# Mutating an antibody Fv against a Burkholderiales cytoplasmic protein

The binder covered a surface of strands and loops on a Burkholderiales cytoplasmic protein, possibly a single domain of it. This surface mixed lysines and serines with an exposed methionine and a stretch rich in proline and glycine.

Target sequence: MPKLNLIVHGSFLAALLALSGGAALAQDPTKVAPEIYKVTSDNQYARVLDIHLKPGAKSPMHSHPGYVAVALTPCKVRFSTPGGKSQEVEFKSGEASWRDSESHSVENLGTAECHVMNIEVKNATKEKKK

Starting Fv: VH: EVQLVQSGPELKKPGASVKVSCKASGYTFTSHEINWVRQAPGQGLEWMGWIDTKTGQTTYADDFKGRFVFSLDTSVSTAYLQISSLKAEDTAVYYCERRDDDDNWGQGTLVTVSS VL: DIQVTQSPSSLSASVGDRVTITCITSTDIHNKLNWYQQKPGKVPKLLISGATTLEPGVPSRFSGSGSGTDFTLTISSLQPEDVATYYCLQYAAVALTFGQGTKVEIK

All structures and outcomes here were computed, and none was measured. Residues were numbered sequentially along each chain, without an antibody numbering scheme.

## Around target Met61 and Pro82

The predicted effect of heavy Ser31 to Arg with light Tyr91 to Asp was strongly detrimental. Ser31 had only grazed target Arg78 and Ser80, while Tyr91 had lain against target Pro82, Gly83 and Gly84. The mutant could not be placed reliably. Losing the ring or bringing a positive charge near Arg78 could each have been responsible.

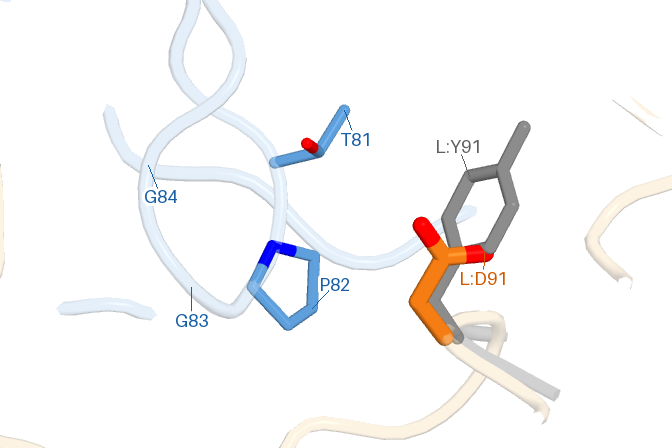
Light Tyr91 to Asp near target Thr81 to Gly84, with the old side chain gray, the new one orange and target residues blue. Dashes in these pictures mark polar contacts in a single prediction; the description keeps to bonds found in a majority of the models.

When heavy Glu33 to Ser was introduced into the running best, predicted binding was greatly weakened. The glutamate had formed a salt bridge with target Lys58, touched Met61 and hydrogen-bonded to Ser105. No trustworthy pose emerged, perhaps because serine was too short to fill this site.

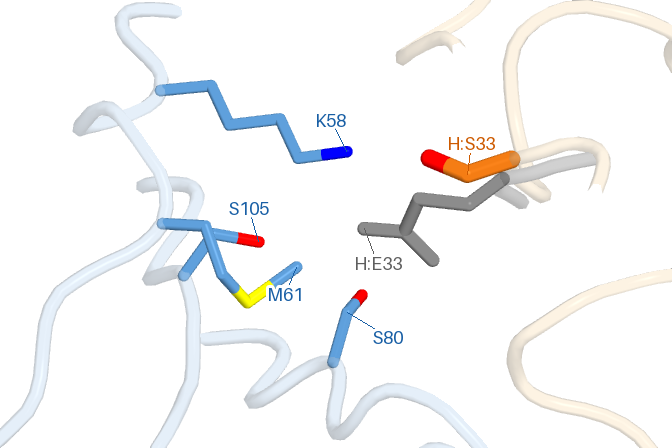
Heavy Glu33 to Ser, laid onto the earlier pose, near target Lys58, Met61 and Ser105.

The mutant with light Ala93 to Thr and light Val94 to Asn was predicted to be much the weaker binder. Ala93 had hardly reached target Ser103, but Val94 had rested on target Gln27, Met61 and His62. The pose became uncertain, possibly because a polar amide suited the methionine poorly, though neither mutation was tested alone.

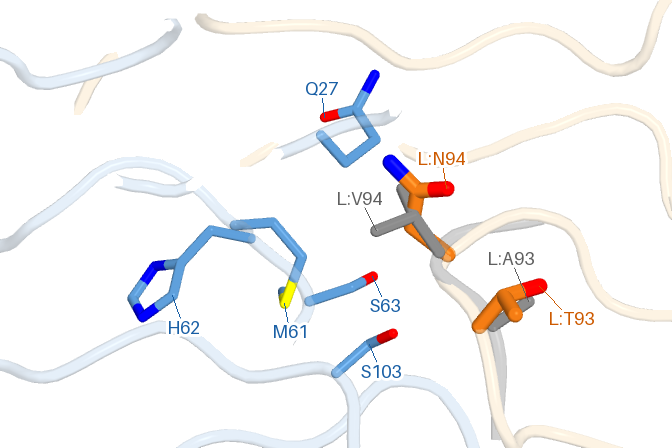
Light Val94 to Asn and Ala93 to Thr, laid onto the earlier pose, near target Gln27, Met61, His62 and Ser103.

The mutant with heavy Arg99 to Asn and light Glu55 to Asp seemed a weaker binder when modelled with the target. Arg99 had run along target Gly83, Gly84 and Lys85, close to the lysine's like charge. Asn99 instead touched Pro82 and hydrogen-bonded to the Thr81 backbone, and Asp55 gained a salt bridge with Lys85. The friendlier charges apparently did not make up for the other changes.

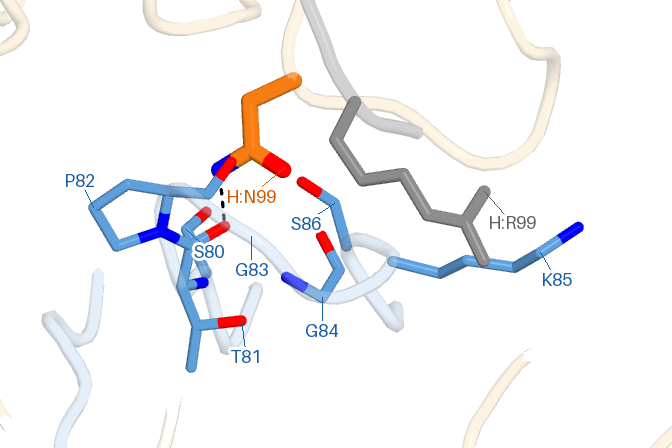
Heavy Arg99 to Asn beside target Ser80 to Ser86.

The effect of heavy Glu33 to Tyr on predicted binding was favorable, and this mutant became the running best. Tyrosine gave up the salt bridge with target Lys58, kept the Met61 contact and Ser105 hydrogen bond, and spread onto Ser80, Thr81 and Pro82. A broad ring with a polar tip seemed to matter more here than charge.

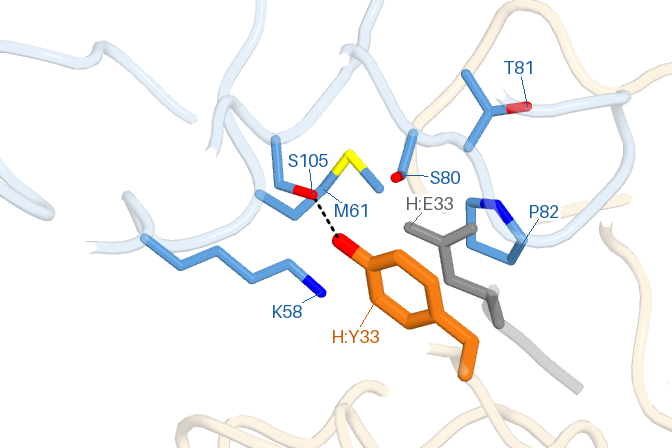
Heavy Glu33 to Tyr among target Lys58, Met61, Pro82 and Ser105.

## Along target Gly83 to Ser86

When heavy Asp100 to Ile and light Lys32 to Arg were introduced, predicted binding fell sharply. Asp100 had hydrogen-bonded to the backbone and side chain of target Ser86, which isoleucine merely brushed. Arg32 gained a salt bridge with target Glu102, and the binder shifted. The lost hydrogen bonds were a plausible cause.

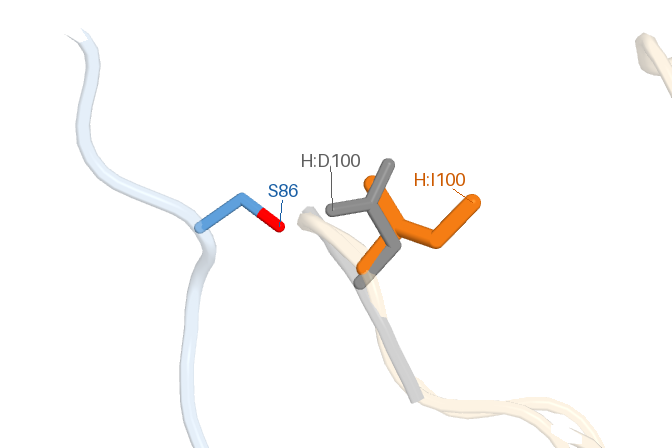
Heavy Asp100 to Ile near target Ser86, with the old binder laid onto the new pose.

The heavy Arg99 to Leu mutant was the weaker binder in the prediction. Leucine kept contact with target Gly83 and Lys85 and made a backbone hydrogen bond to Lys85, but left Gly84. Heavy Tyr33 slid from target Thr81 and Pro82 onto the glycines. These exchanges did not clearly explain the loss.

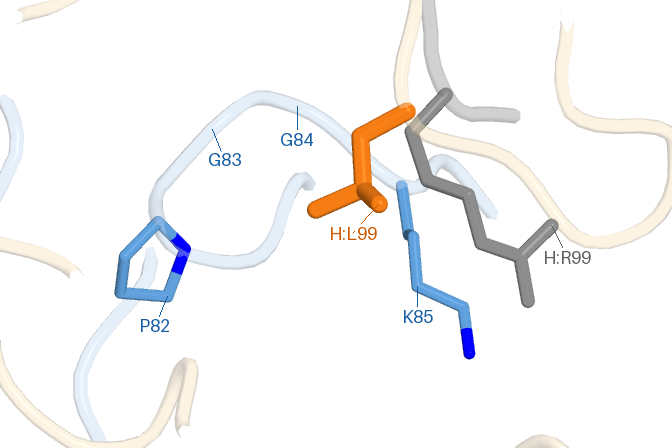
Heavy Arg99 to Leu near target Pro82 to Lys85, with the old binder laid onto the new pose.

With heavy Tyr33 to Leu and heavy Arg99 to Tyr, the modelled antibody appeared to bind more weakly. Tyr99 covered the same target residues as arginine, and light Glu55 gained a salt bridge with target Lys85. Leu33, however, retained only target Pro82, so the lost Met61 contact and Ser105 hydrogen bond were the likelier cause.

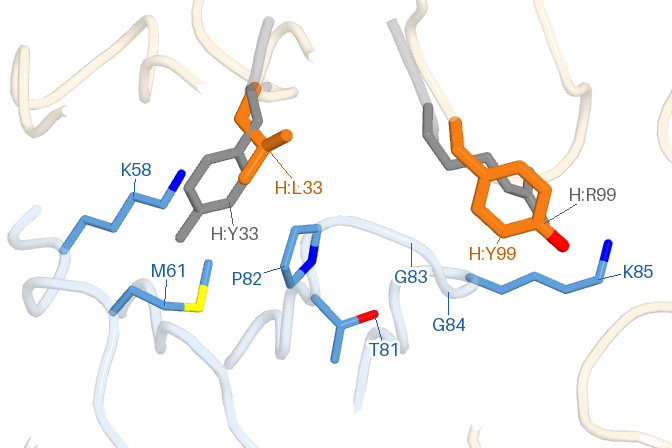
Heavy Tyr33 to Leu and Arg99 to Tyr near target Met61 and Thr81 to Lys85.

The predicted effect of heavy Arg99 to Met with light His30 to Lys was favorable, and both were carried forward. Met99 rested on target Gly83 without putting a positive charge near Lys85. Lys30 kept histidine's contact with target Asp100 and added hydrogen bonds to Ser101. Heavy His32 gained a hydrogen bond to target Ser86, and heavy Tyr33 moved onto the glycines. Leu99 had brought a similar Tyr33 move without benefit, so that alone was unlikely to explain the gain. Neither mutation could be credited separately.

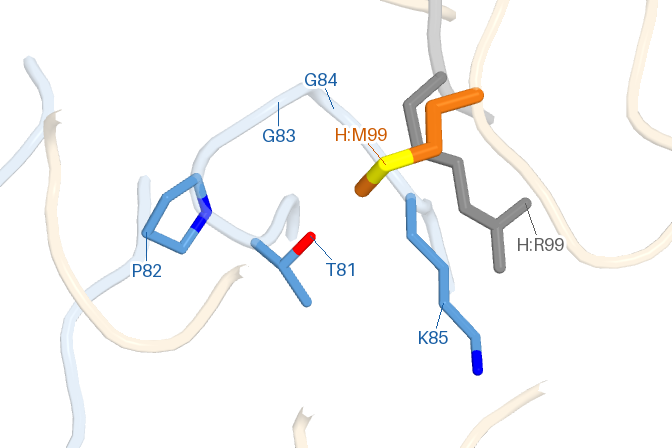
Heavy Arg99 to Met beside target Thr81 to Lys85.

## Heavy CDR2 and its neighbors

When heavy Trp50 to Phe and light Tyr91 to Leu entered the running best, predicted binding weakened. Trp50 had bridged target Met61 and Gly83, and Tyr91 had leaned on target Thr81 and Lys85. Their smaller replacements only skimmed Met61 and Pro82, respectively, and the binder shifted. Bulk at one or both positions probably helped seat it.

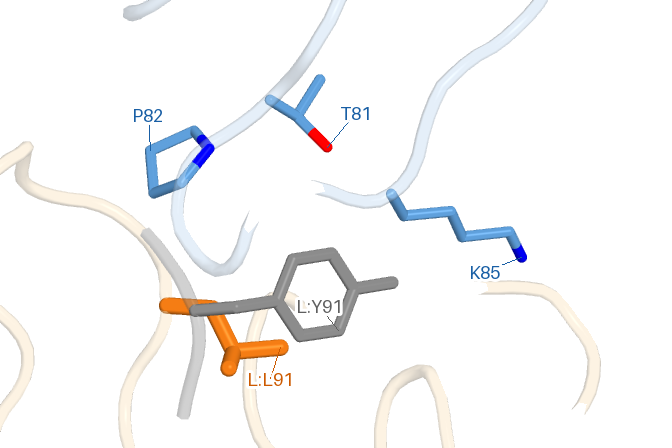
Light Tyr91 to Leu near target Thr81, Pro82 and Lys85.

The mutant with heavy Thr55 to Leu and light Thr52 to Arg was predicted to be the stronger binder and became the running best. Leucine extended threonine's contact with target Lys58 onto Pro60, a nonpolar surface suited to it. Hydrogen bonds also formed from heavy Lys54 to target Gly56 and from heavy Asp100 to target Ser86. Light position 52 had no lasting contact before or after, which pointed to Leu55 without proving it.

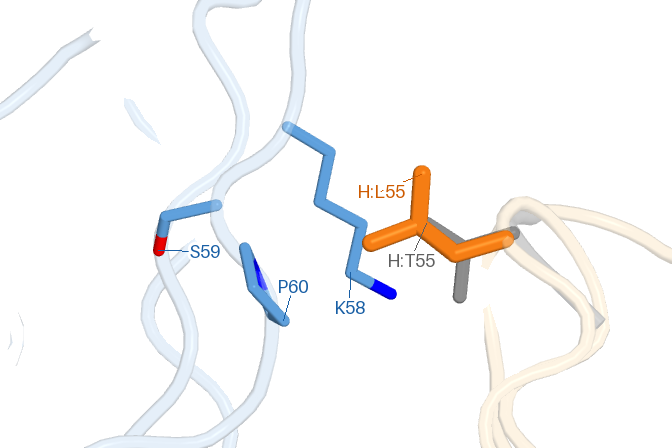
Heavy Thr55 to Leu beside target Lys58, Ser59 and Pro60.

The mutant with heavy Tyr33 to Arg and heavy Gln57 to Leu looked a far weaker binder in the model. Arg33 kept target Met61 but traded the glycines and Ser105 for backbone hydrogen bonds to Thr81 and Pro82. Leu57 kept target Pro60 but lost Met61. The pose shifted, and heavy Asn35 and Trp50 left target Gly83, suggesting a wider disturbance.

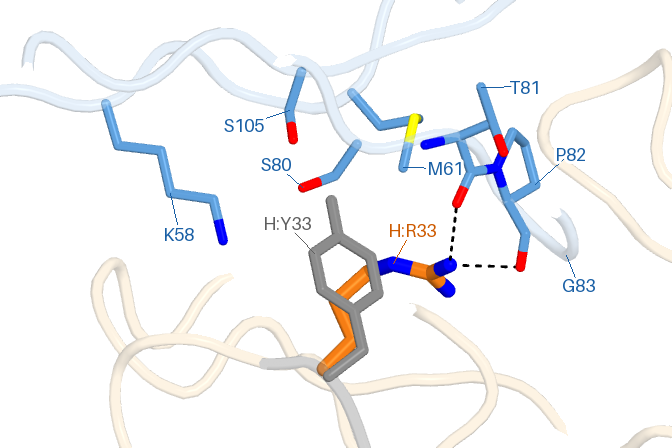
Heavy Tyr33 to Arg near target Met61, Thr81, Pro82 and Ser105.

The computed effect of heavy Gln57 to Leu alone was detrimental. Glutamine had touched target Pro60 and Met61 and hydrogen-bonded to the Met61 backbone, which leucine's side chain could not do. Only the Pro60 contact survived. The drop was smaller than in the previous mutant, implying that Arg33 had added harm of its own.

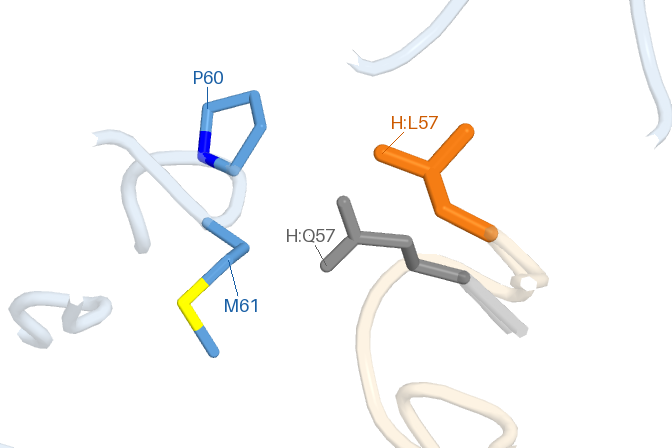
Heavy Gln57 to Leu beside target Pro60 and Met61.

When heavy Leu55 to Gly and heavy Gln57 to Phe were introduced, predicted binding was greatly weakened. Neither position stayed in touch with target Lys58, Pro60 or Met61. The binder shifted and heavy Asp100 lost target Ser86, suggesting that this edge helped steady distant contacts.

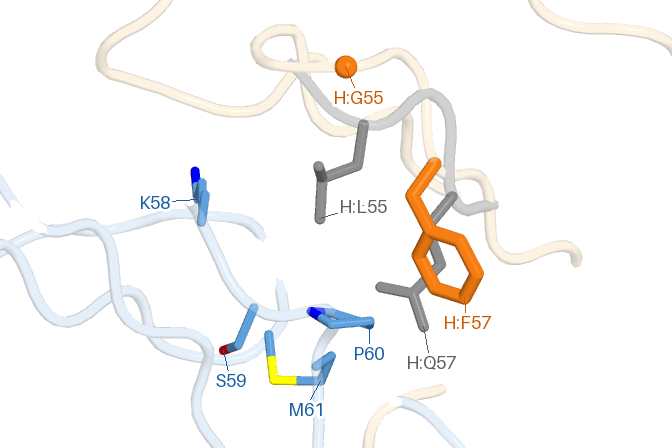
Heavy Gln57 to Phe and Leu55 to Gly near target Lys58 to Met61.

## Light CDR3 against the glycine stretch

The mutant with light Tyr91 to Thr and light Leu96 to Ile was predicted to be a much weaker binder. Ile96 preserved leucine's contacts with target Pro82 and Gly83. Thr91 reached only Gly83, losing tyrosine's contacts with Thr81 and Lys85 and its hydrogen bond to the lysine. The pose shifted, and the shortened side chain at 91 was the likelier cause.

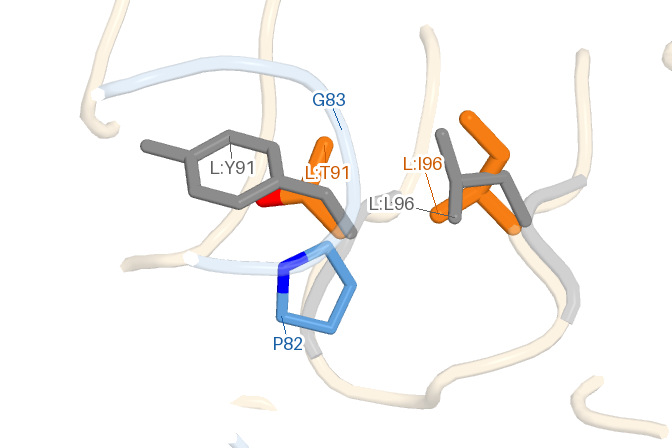
Light Tyr91 to Thr and Leu96 to Ile near target Pro82 and Gly83, with the old binder laid onto the new pose.

With heavy Ser31 to Tyr and light Tyr91 to Phe, the modelled antibody seemed a weaker binder. Tyr31 settled against target Arg78, which serine had scarcely reached. Phe91, lacking the hydroxyl, lost the hydrogen bond to target Lys85 and moved onto Gly83 and Gly84, while heavy Tyr33 left them. The hydroxyl may have mattered, although Tyr91 was never mutated alone.

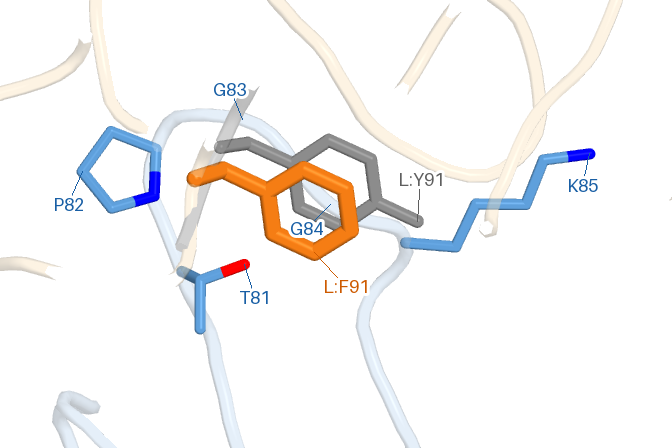
Light Tyr91 to Phe beside target Thr81 to Lys85.

## The interface as a whole

The overall best carried heavy Tyr33, Leu55 and Met99 with light Lys30 and Arg52. Its interface was modelled with confidence, and it was predicted to bind far better than the start.

Final Fv: VH: EVQLVQSGPELKKPGASVKVSCKASGYTFTSHYINWVRQAPGQGLEWMGWIDTKLGQTTYADDFKGRFVFSLDTSVSTAYLQISSLKAEDTAVYYCERMDDDDNWGQGTLVTVSS VL: DIQVTQSPSSLSASVGDRVTITCITSTDIKNKLNWYQQKPGKVPKLLISGARTLEPGVPSRFSGSGSGTDFTLTISSLQPEDVATYYCLQYAAVALTFGQGTKVEIK

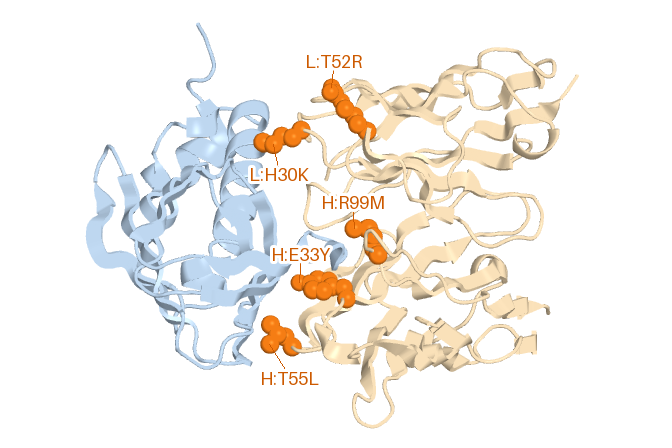
The final complex, with the target pale blue, the binder pale orange and side chains differing from the start as orange spheres.

The predictions favored broad aromatic cover over target Met61 and the Thr81 to Lys85 stretch, supplied by heavy Tyr33, heavy Trp50 and light Tyr91. The tyrosines also hydrogen-bonded to target Ser105 and Lys85, respectively. Nonpolar side chains featured at heavy 55 against target Pro60, heavy 99 against Gly83, light 94 against Met61 and light 96 against Pro82. At heavy 99, only methionine, paired with light Lys30, improved on arginine.

Around this core, the favored designs kept polar partners: heavy Gln57 for the target Met61 backbone, heavy Asp100 for target Ser86 and light Lys30 for target Ser101. Heavy Asp52 and Lys54 paired with target Lys58 and Glu107, but were never varied. The predictions argued against shrinking the aromatics, placing arginine at heavy 33, or exchanging hydrogen-bonding side chains at heavy 57 and 100 for hydrophobic ones. A new salt bridge did not reliably compensate for lost contacts elsewhere.